Shaping a minibinder for inositol-phosphate phosphatase

A methionine sits in the middle of a helical patch on inositol-phosphate phosphatase, offering a flexible, oily side chain among charged neighbours. Our starting design, a 64-residue minibinder, lays two helices across it.

Target sequence: MKTPVGRDEAETVGDEEPKEPGRHVSTANVRDDHELARDLATEAGERLLELRERRFAAGDDPKAIRDAADLGSHRFLADALARLRPSDHLLSEEATREERLDPRRLTADRVWIIDPLDGTREYGEPGRADWAVHVALWERTPDAPEGRLVAGAVALPAQGRTLSTVEPPKLPGPAERPRIAVSRTRPPEFVERLAEQVGAELVPIGSAGAKIAAVLTGEVDAYVHAGGQYEWDSAAPVAVALAAGAHASRIDGSALTYNQADPTLPDILVSLPELAPMLLAGIRDLHR

Starting binder: RRKKLRRRLLRRFYRKFWRLARKFYRKHGGDGDSPSTEEGYYKLYKKFKKRYKKFLENGEVPEF

Folding the sequences together gives this model.
Amino acid sequence: MKTPVGRDEAETVGDEEPKEPGRHVSTANVRDDHELARDLATEAGERLLELRERRFAAGDDPKAIRDAADLGSHRFLADALARLRPSDHLLSEEATREERLDPRRLTADRVWIIDPLDGTREYGEPGRADWAVHVALWERTPDAPEGRLVAGAVALPAQGRTLSTVEPPKLPGPAERPRIAVSRTRPPEFVERLAEQVGAELVPIGSAGAKIAAVLTGEVDAYVHAGGQYEWDSAAPVAVALAAGAHASRIDGSALTYNQADPTLPDILVSLPELAPMLLAGIRDLHR
Amino acid sequence: RRKKLRRRLLRRFYRKFWRLARKFYRKHGGDGDSPSTEEGYYKLYKKFKKRYKKFLENGEVPEF
């Protein structure tokens, strides 16, 4: 007895995305940018976790560990994107100045904005879990000529999770007393006064991605930063935050913009939506 | 002196503040593009700040 050849061979060969979950990125047939962002951030994060564990166990110098991690994660992500999305452009924290200023990126309709390792300081400190990998897609379309973040993922390997636009987190309700995540080493100048004025507690956390993830998971209620940052510090976690229904803006309430010639993006508010208007009012009062 | 009591009163004060802010949010939304809604939040914040100043002066939780 013979099985009809055309029926089983056409369906089993399938050029569509493979069924198996993989440690490696899907084939060139992957169609979904959300899944790609998630899978790349997760695999880069797993590689970083393995590198960190091996190098600390060997007693290697923390600076050398951080430098190897930055370069290795960037190479992995850049090579994977070049293979799987050869027509898309890249903005990476680890790119050279000449690569950042490439005018082809500025005219492109699809740009991946990545931070191969966010929280490099925390990565180099044994036992810390507040470091991340950022993978986001920015896209320009006729109905969004300024572009927008359309997909993104934040891997938090030492926390065993990846937050992504594939299945955005469900936002928790706000705590009775707001908790505001701030930079461990460069908190905003005004943030202690803001916390006093609105009755909030300040929570130092490393990595911009870890701080925004903490908002989305209910560990804190808001994240406030000012005084310096870049697009890659926030693109991926903001993509996830917006998909989850959180507030994300500049600290004056204006829109966050991406894929600019100058990738500086020095301030941000991300919060549970109910808190944002009063936090913005408080920031406005403190800056008058 | 009454450090523990002062902390309890301050906690009650901020609980009322944030309840009012959330009530305003449910009624008017969080639309930061609307100048009238944005000014509404700023007015509510300024009322809170004035009442907080009175709390510091007399140590009692003010009425809203």

That methionine is the target's M278, and the binder surrounds it with side chains that include W18, Y41 and Y45. All structures and binding changes here come from computer predictions, not experiments. Each mutant is built from and compared with the parent sequence, the best design up to that point. Edits always refer to binder residues.

What does K46A do in the second helix? Prediction: affinity decreases sharply. K46 forms a salt bridge with the target's D285, despite lying near the positive R288. Alanine cannot make that bridge, and the mutant has no reliable docked position, which suggests the lysine helps anchor the binder. The edit is dropped.

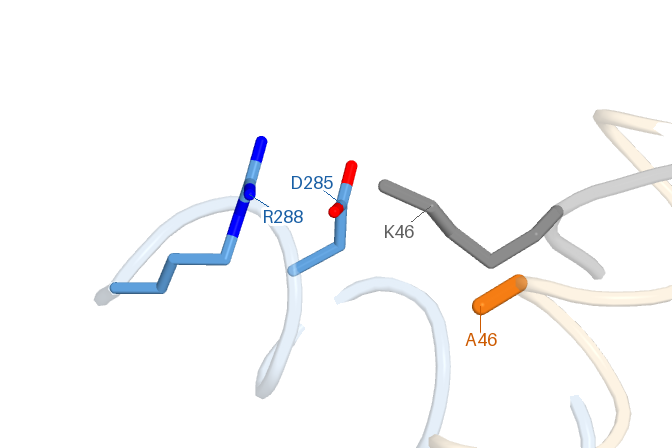
K46A laid onto the earlier design's pose near target D285 and R288, with the old side chain gray, the new one orange and target residues blue. In every panel, a dashed line is a polar contact in that particular model; a bond that most other predictions lack is treated as absent in the text.

How does E38Q, in the same helix, fare? Prediction: binding improves. E38 only grazes the target's R284, and the neutral glutamine has no lasting contact, so the contacts do not explain the gain. E38Q joins the parent sequence.

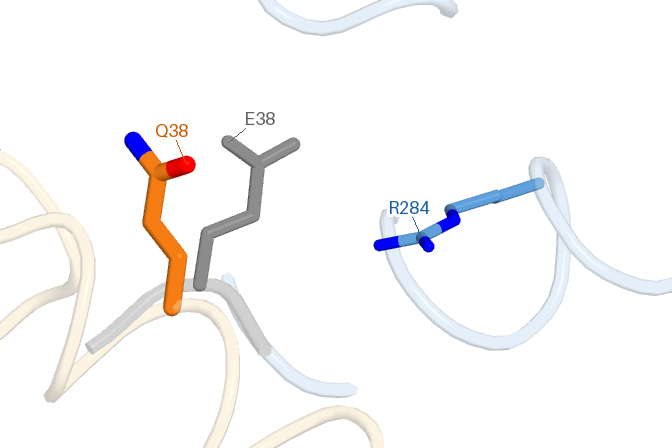
E38Q, shown with target R284.

What about Y42H+K46R, also in the second helix? Prediction: the mutant ranks lower. Y42 rests against the target's A281, R284 and D285 and hydrogen-bonds to D285, which K46 also engages. The binder now docks differently, with neither new residue holding on to the target. Similar chemistry seems insufficient here, though the paired edits cannot be judged separately. Both are discarded.

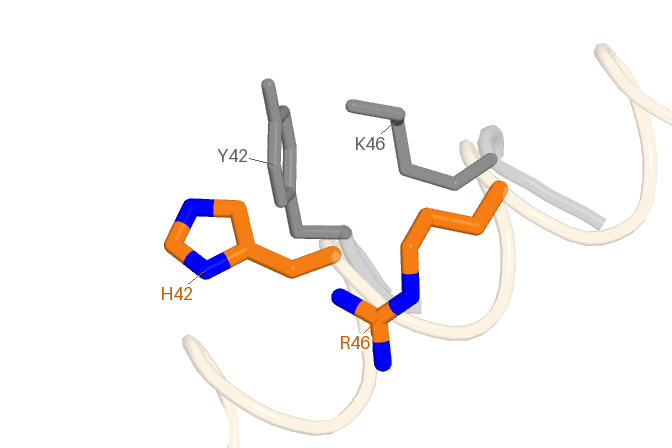
Y42H+K46R, with the old binder laid onto the new pose and no target residue close enough to draw.

Does R19K in the first helix make a difference? Prediction: affinity is essentially unchanged. Neither side chain keeps in contact with the target, and the positive charge is preserved. The parent sequence retains R19.

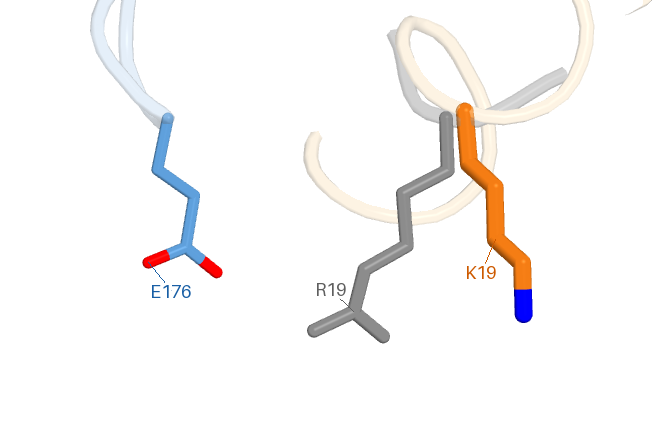
R19K, shown with target E176.

What happens with G32V, in the loop between the helices? Prediction: affinity increases. Glycine makes no stable contact, whereas valine settles against the target's H247 and L280. Its branched, nonpolar side chain probably buries enough surface to outweigh a lost contact between binder D31 and target P277. G32V is carried forward.

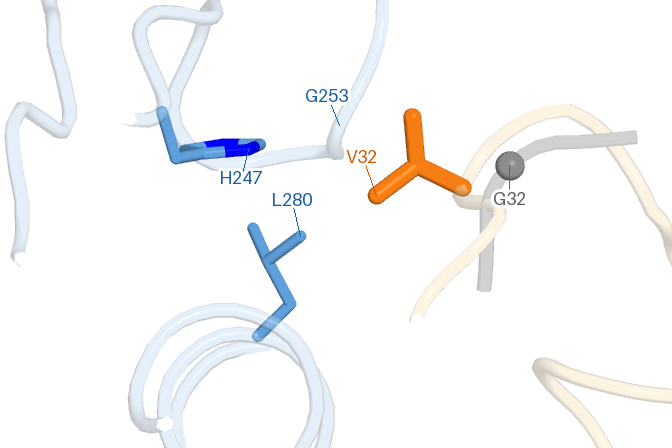
G32V, shown with target H247, G253 and L280.

Where does Y14L, in the first helix, land? Prediction: far below the parent sequence. Y14 hydrogen-bonds to the backbone of target E196 and lies along Q197, V198 and G199. Leucine, shorter and without a hydroxyl, reaches only G199. Binder R22 and F48 pick up contacts, but these apparently cannot replace the tyrosine's ring and hydrogen bond. Y14 stays.

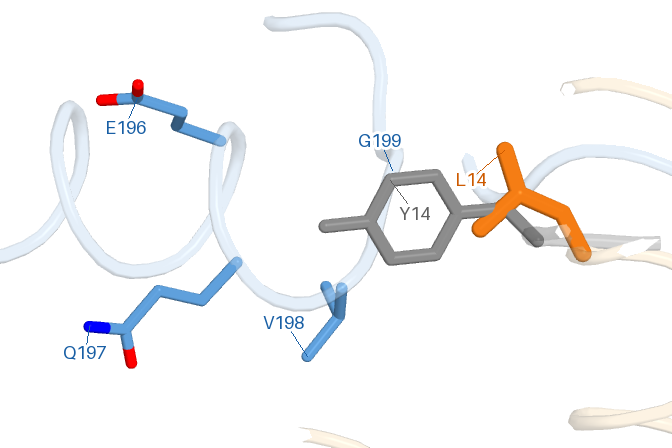
Y14L, shown with target E196, Q197, V198 and G199.

How about F17M+D33A, in the first helix and the loop? Prediction: the pair ranks higher. F17 touches the target's V198 and M278, while the more flexible methionine keeps only V198. Position 33 has no persistent contact before or after, and target Q197 trades binder Y14 for Y45. The contacts offer no clear cause, and neither edit can take sole credit. Both enter the parent sequence.

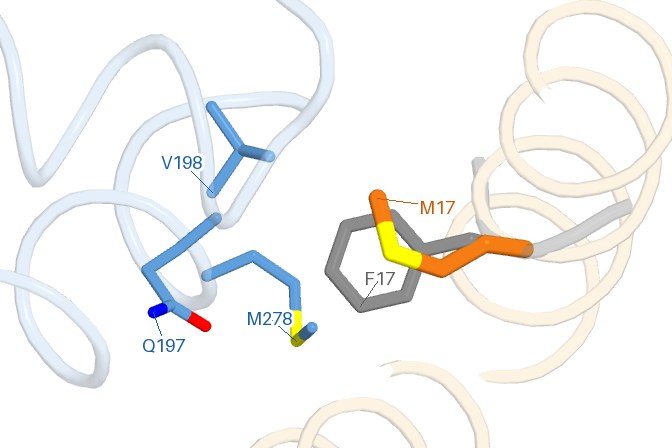
F17M, shown with target Q197, V198 and M278.

What does Y14R do? Prediction: it impairs binding. Arginine still touches target G199 but gives up V198 and the hydrogen bond to the E196 backbone. It also brings a positive charge near the target's R177. Repulsion may contribute, but the loss shared with leucine points to the tyrosine's fit as the common cause. The edit is set aside.

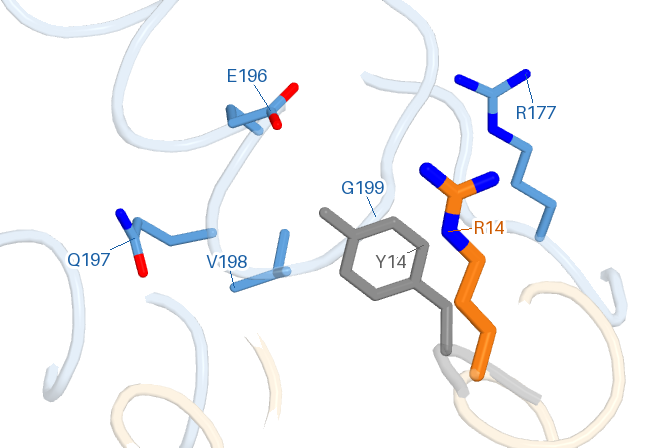
Y14R, shown with target R177, E196, Q197, V198 and G199.

How does A21S+Y52H, with an edit in each helix, compare? Prediction: it scores below the parent sequence. Serine keeps alanine's contact with target M278 and adds hydrogen bonds to the backbone of E274 and M278. Histidine loses Y52's hydrogen bond and contact with target E196. Meanwhile, binder W18 slips off the target's V198 and L275, and V32 leaves L280. This mutant alone cannot apportion the loss, and neither edit is kept.

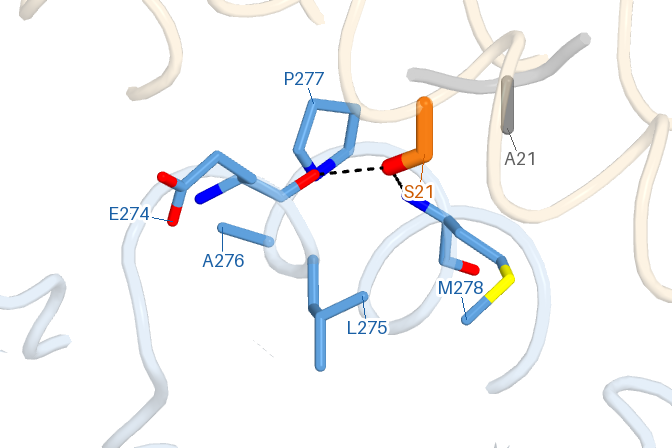
A21S, shown with target E274, L275, A276, P277 and M278.

What is the effect of W18V in the first helix? Prediction: affinity decreases. Tryptophan spans the target's P178, V198, L275 and M278 and hydrogen-bonds to the V198 backbone. Valine touches only E274, and the binder shifts, taking Y14 from its usual seat toward target A175 and E176. The large ring probably sets the position of this helix, so W18 remains.

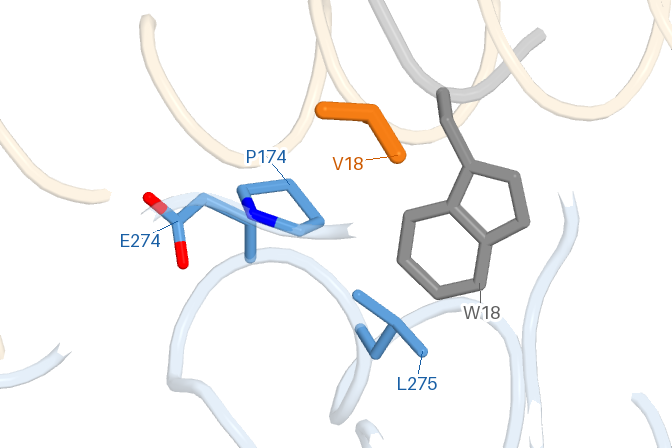
W18V, with the old binder laid onto the new pose, shown with target P174, E274 and L275.

And A21S by itself? Prediction: it ranks lower. Serine again bonds to the backbone of target E274 and M278. Again W18 moves from V198 and L275 toward E176 and R177, and V32 loses L280, so these changes do not require Y52H. The new hydrogen bonds seem to cost more in nonpolar fit than they return. Alanine is retained.

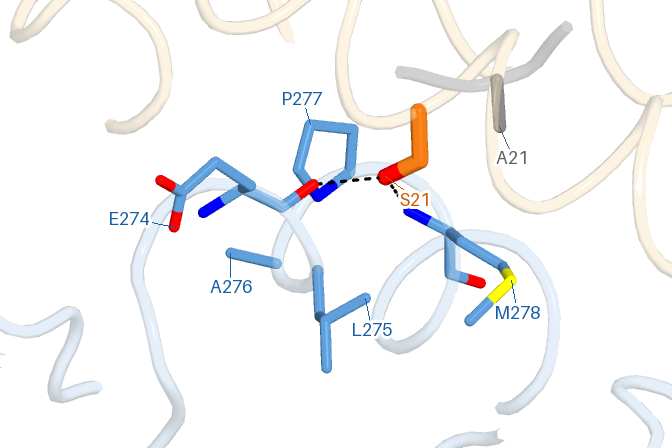
A21S alone, shown with target E274, L275, A276, P277 and M278.

What comes of E39D in the second helix? Prediction: binding is greatly impaired. The salt bridge to target R284 survives, but binder Y14 leaves E196, V198 and G199 for E176 and R177. Aspartate is one carbon shorter than glutamate, so keeping the bridge may pull the binder out of alignment. The edit is not adopted.

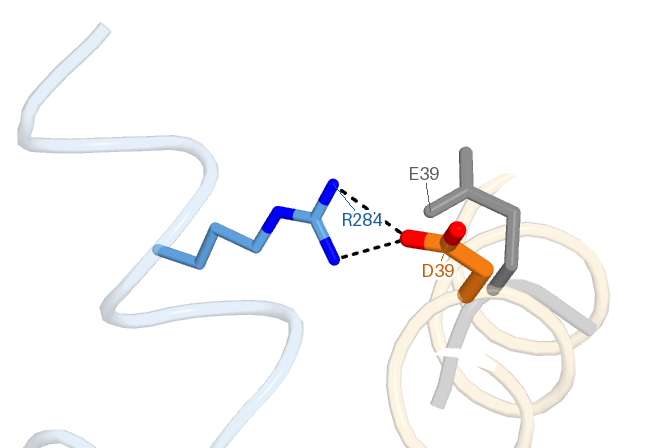
E39D, shown with target R284.

How does K49F+Y52H, farther along that helix, perform? Prediction: it scores far below the parent sequence. Phenylalanine exchanges K49's salt bridge with target D285 for contact with Q197. Histidine gives up Y52's bond to target E196 and merely brushes V198 and G199, while binder Y41 loses M278. The missing polar links plausibly matter, but their shares cannot be separated. Both edits are dropped.

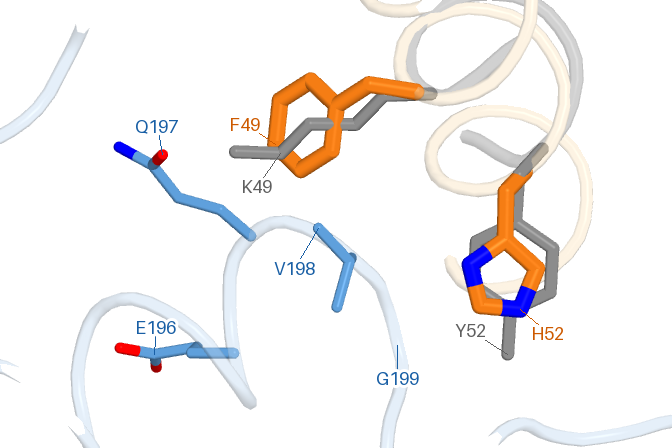
K49F+Y52H, with the old binder laid onto the new pose, shown with target E196, Q197, V198 and G199.

What does E39K bring? Prediction: a large decrease in affinity. Lysine cannot pair with the positive target R284 as glutamate does, and it finds no other steady partner. Together with E39D, this suggests the position needs both a negative charge and sufficient reach. E39 stays.

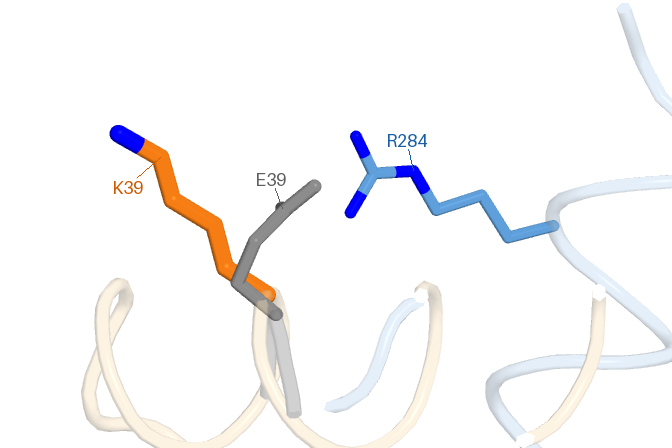
E39K, shown with target R284.

How does G30D in the loop turn out? Prediction: it ranks much lower. Glycine just skims target P277, and aspartate makes no lasting contact. Nearby, binder V32 loses both P277 and L280. Glycine allows backbone angles that other residues resist, so it may let the loop present that valine. The edit is left out.

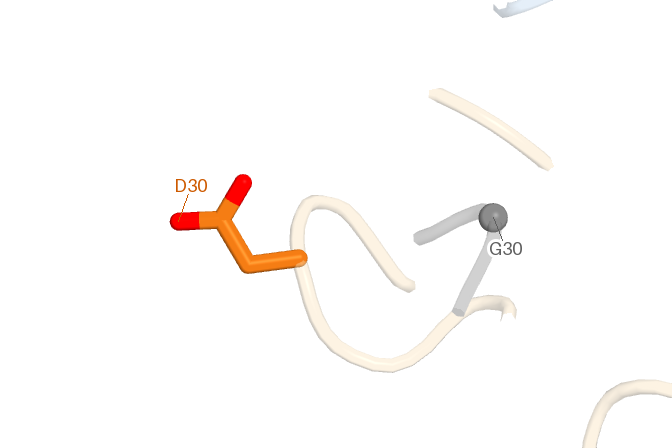
G30D, with the old binder laid onto the new pose and no target residue close enough to draw.

The best design overall is F17M+G32V+D33A+E38Q. It ranks far above the start in predicted binding, and its interface is modelled with confidence.

Final binder: RRKKLRRRLLRRFYRKMWRLARKFYRKHGGDVASPSTQEGYYKLYKKFKKRYKKFLENGEVPEF

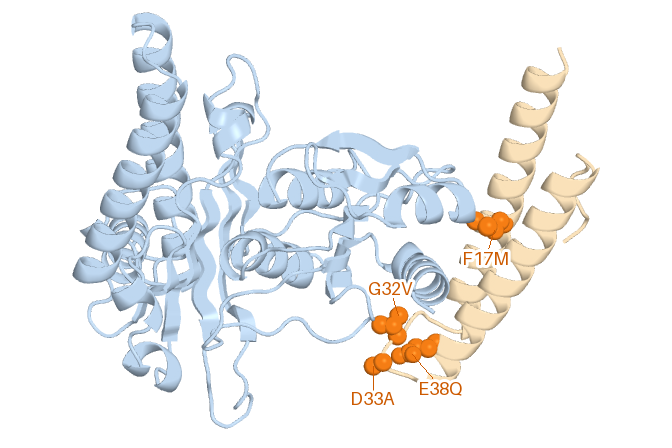
The final complex, with the target pale blue, the binder pale orange and side chains that differ from the start as orange spheres.

For this target, the predictions favor a nonpolar, largely aromatic core. Binder A21, Y41, L44, Y45 and F48 surround target M278, and W18 bridges it to V198. Of these, the edits support a large ring at 18 and a small nonpolar side chain at 21. Tyrosine suits position 14, where it covers target V198 and G199 and bonds to the E196 backbone. In the loop, glycine at 30 and valine at 32 go with coverage of target P277 and L280.

Around that core, the predictions favor well-placed polar partners: glutamate at 39 for target R284, and lysine at 46 for D285. Binder Y42 and K49 also engage D285, and Y52 bonds to E196, though these were changed only in pairs. Glutamine is preferred to glutamate at 38, and M17 with A33 is favored as a combination, for reasons the contacts leave open. The changes to avoid are shrinking the aromatic anchors, shortening or reversing the acid at 39, removing the lysine at 46, putting aspartate at 30, and adding hydrogen bonds that disturb the nonpolar fit.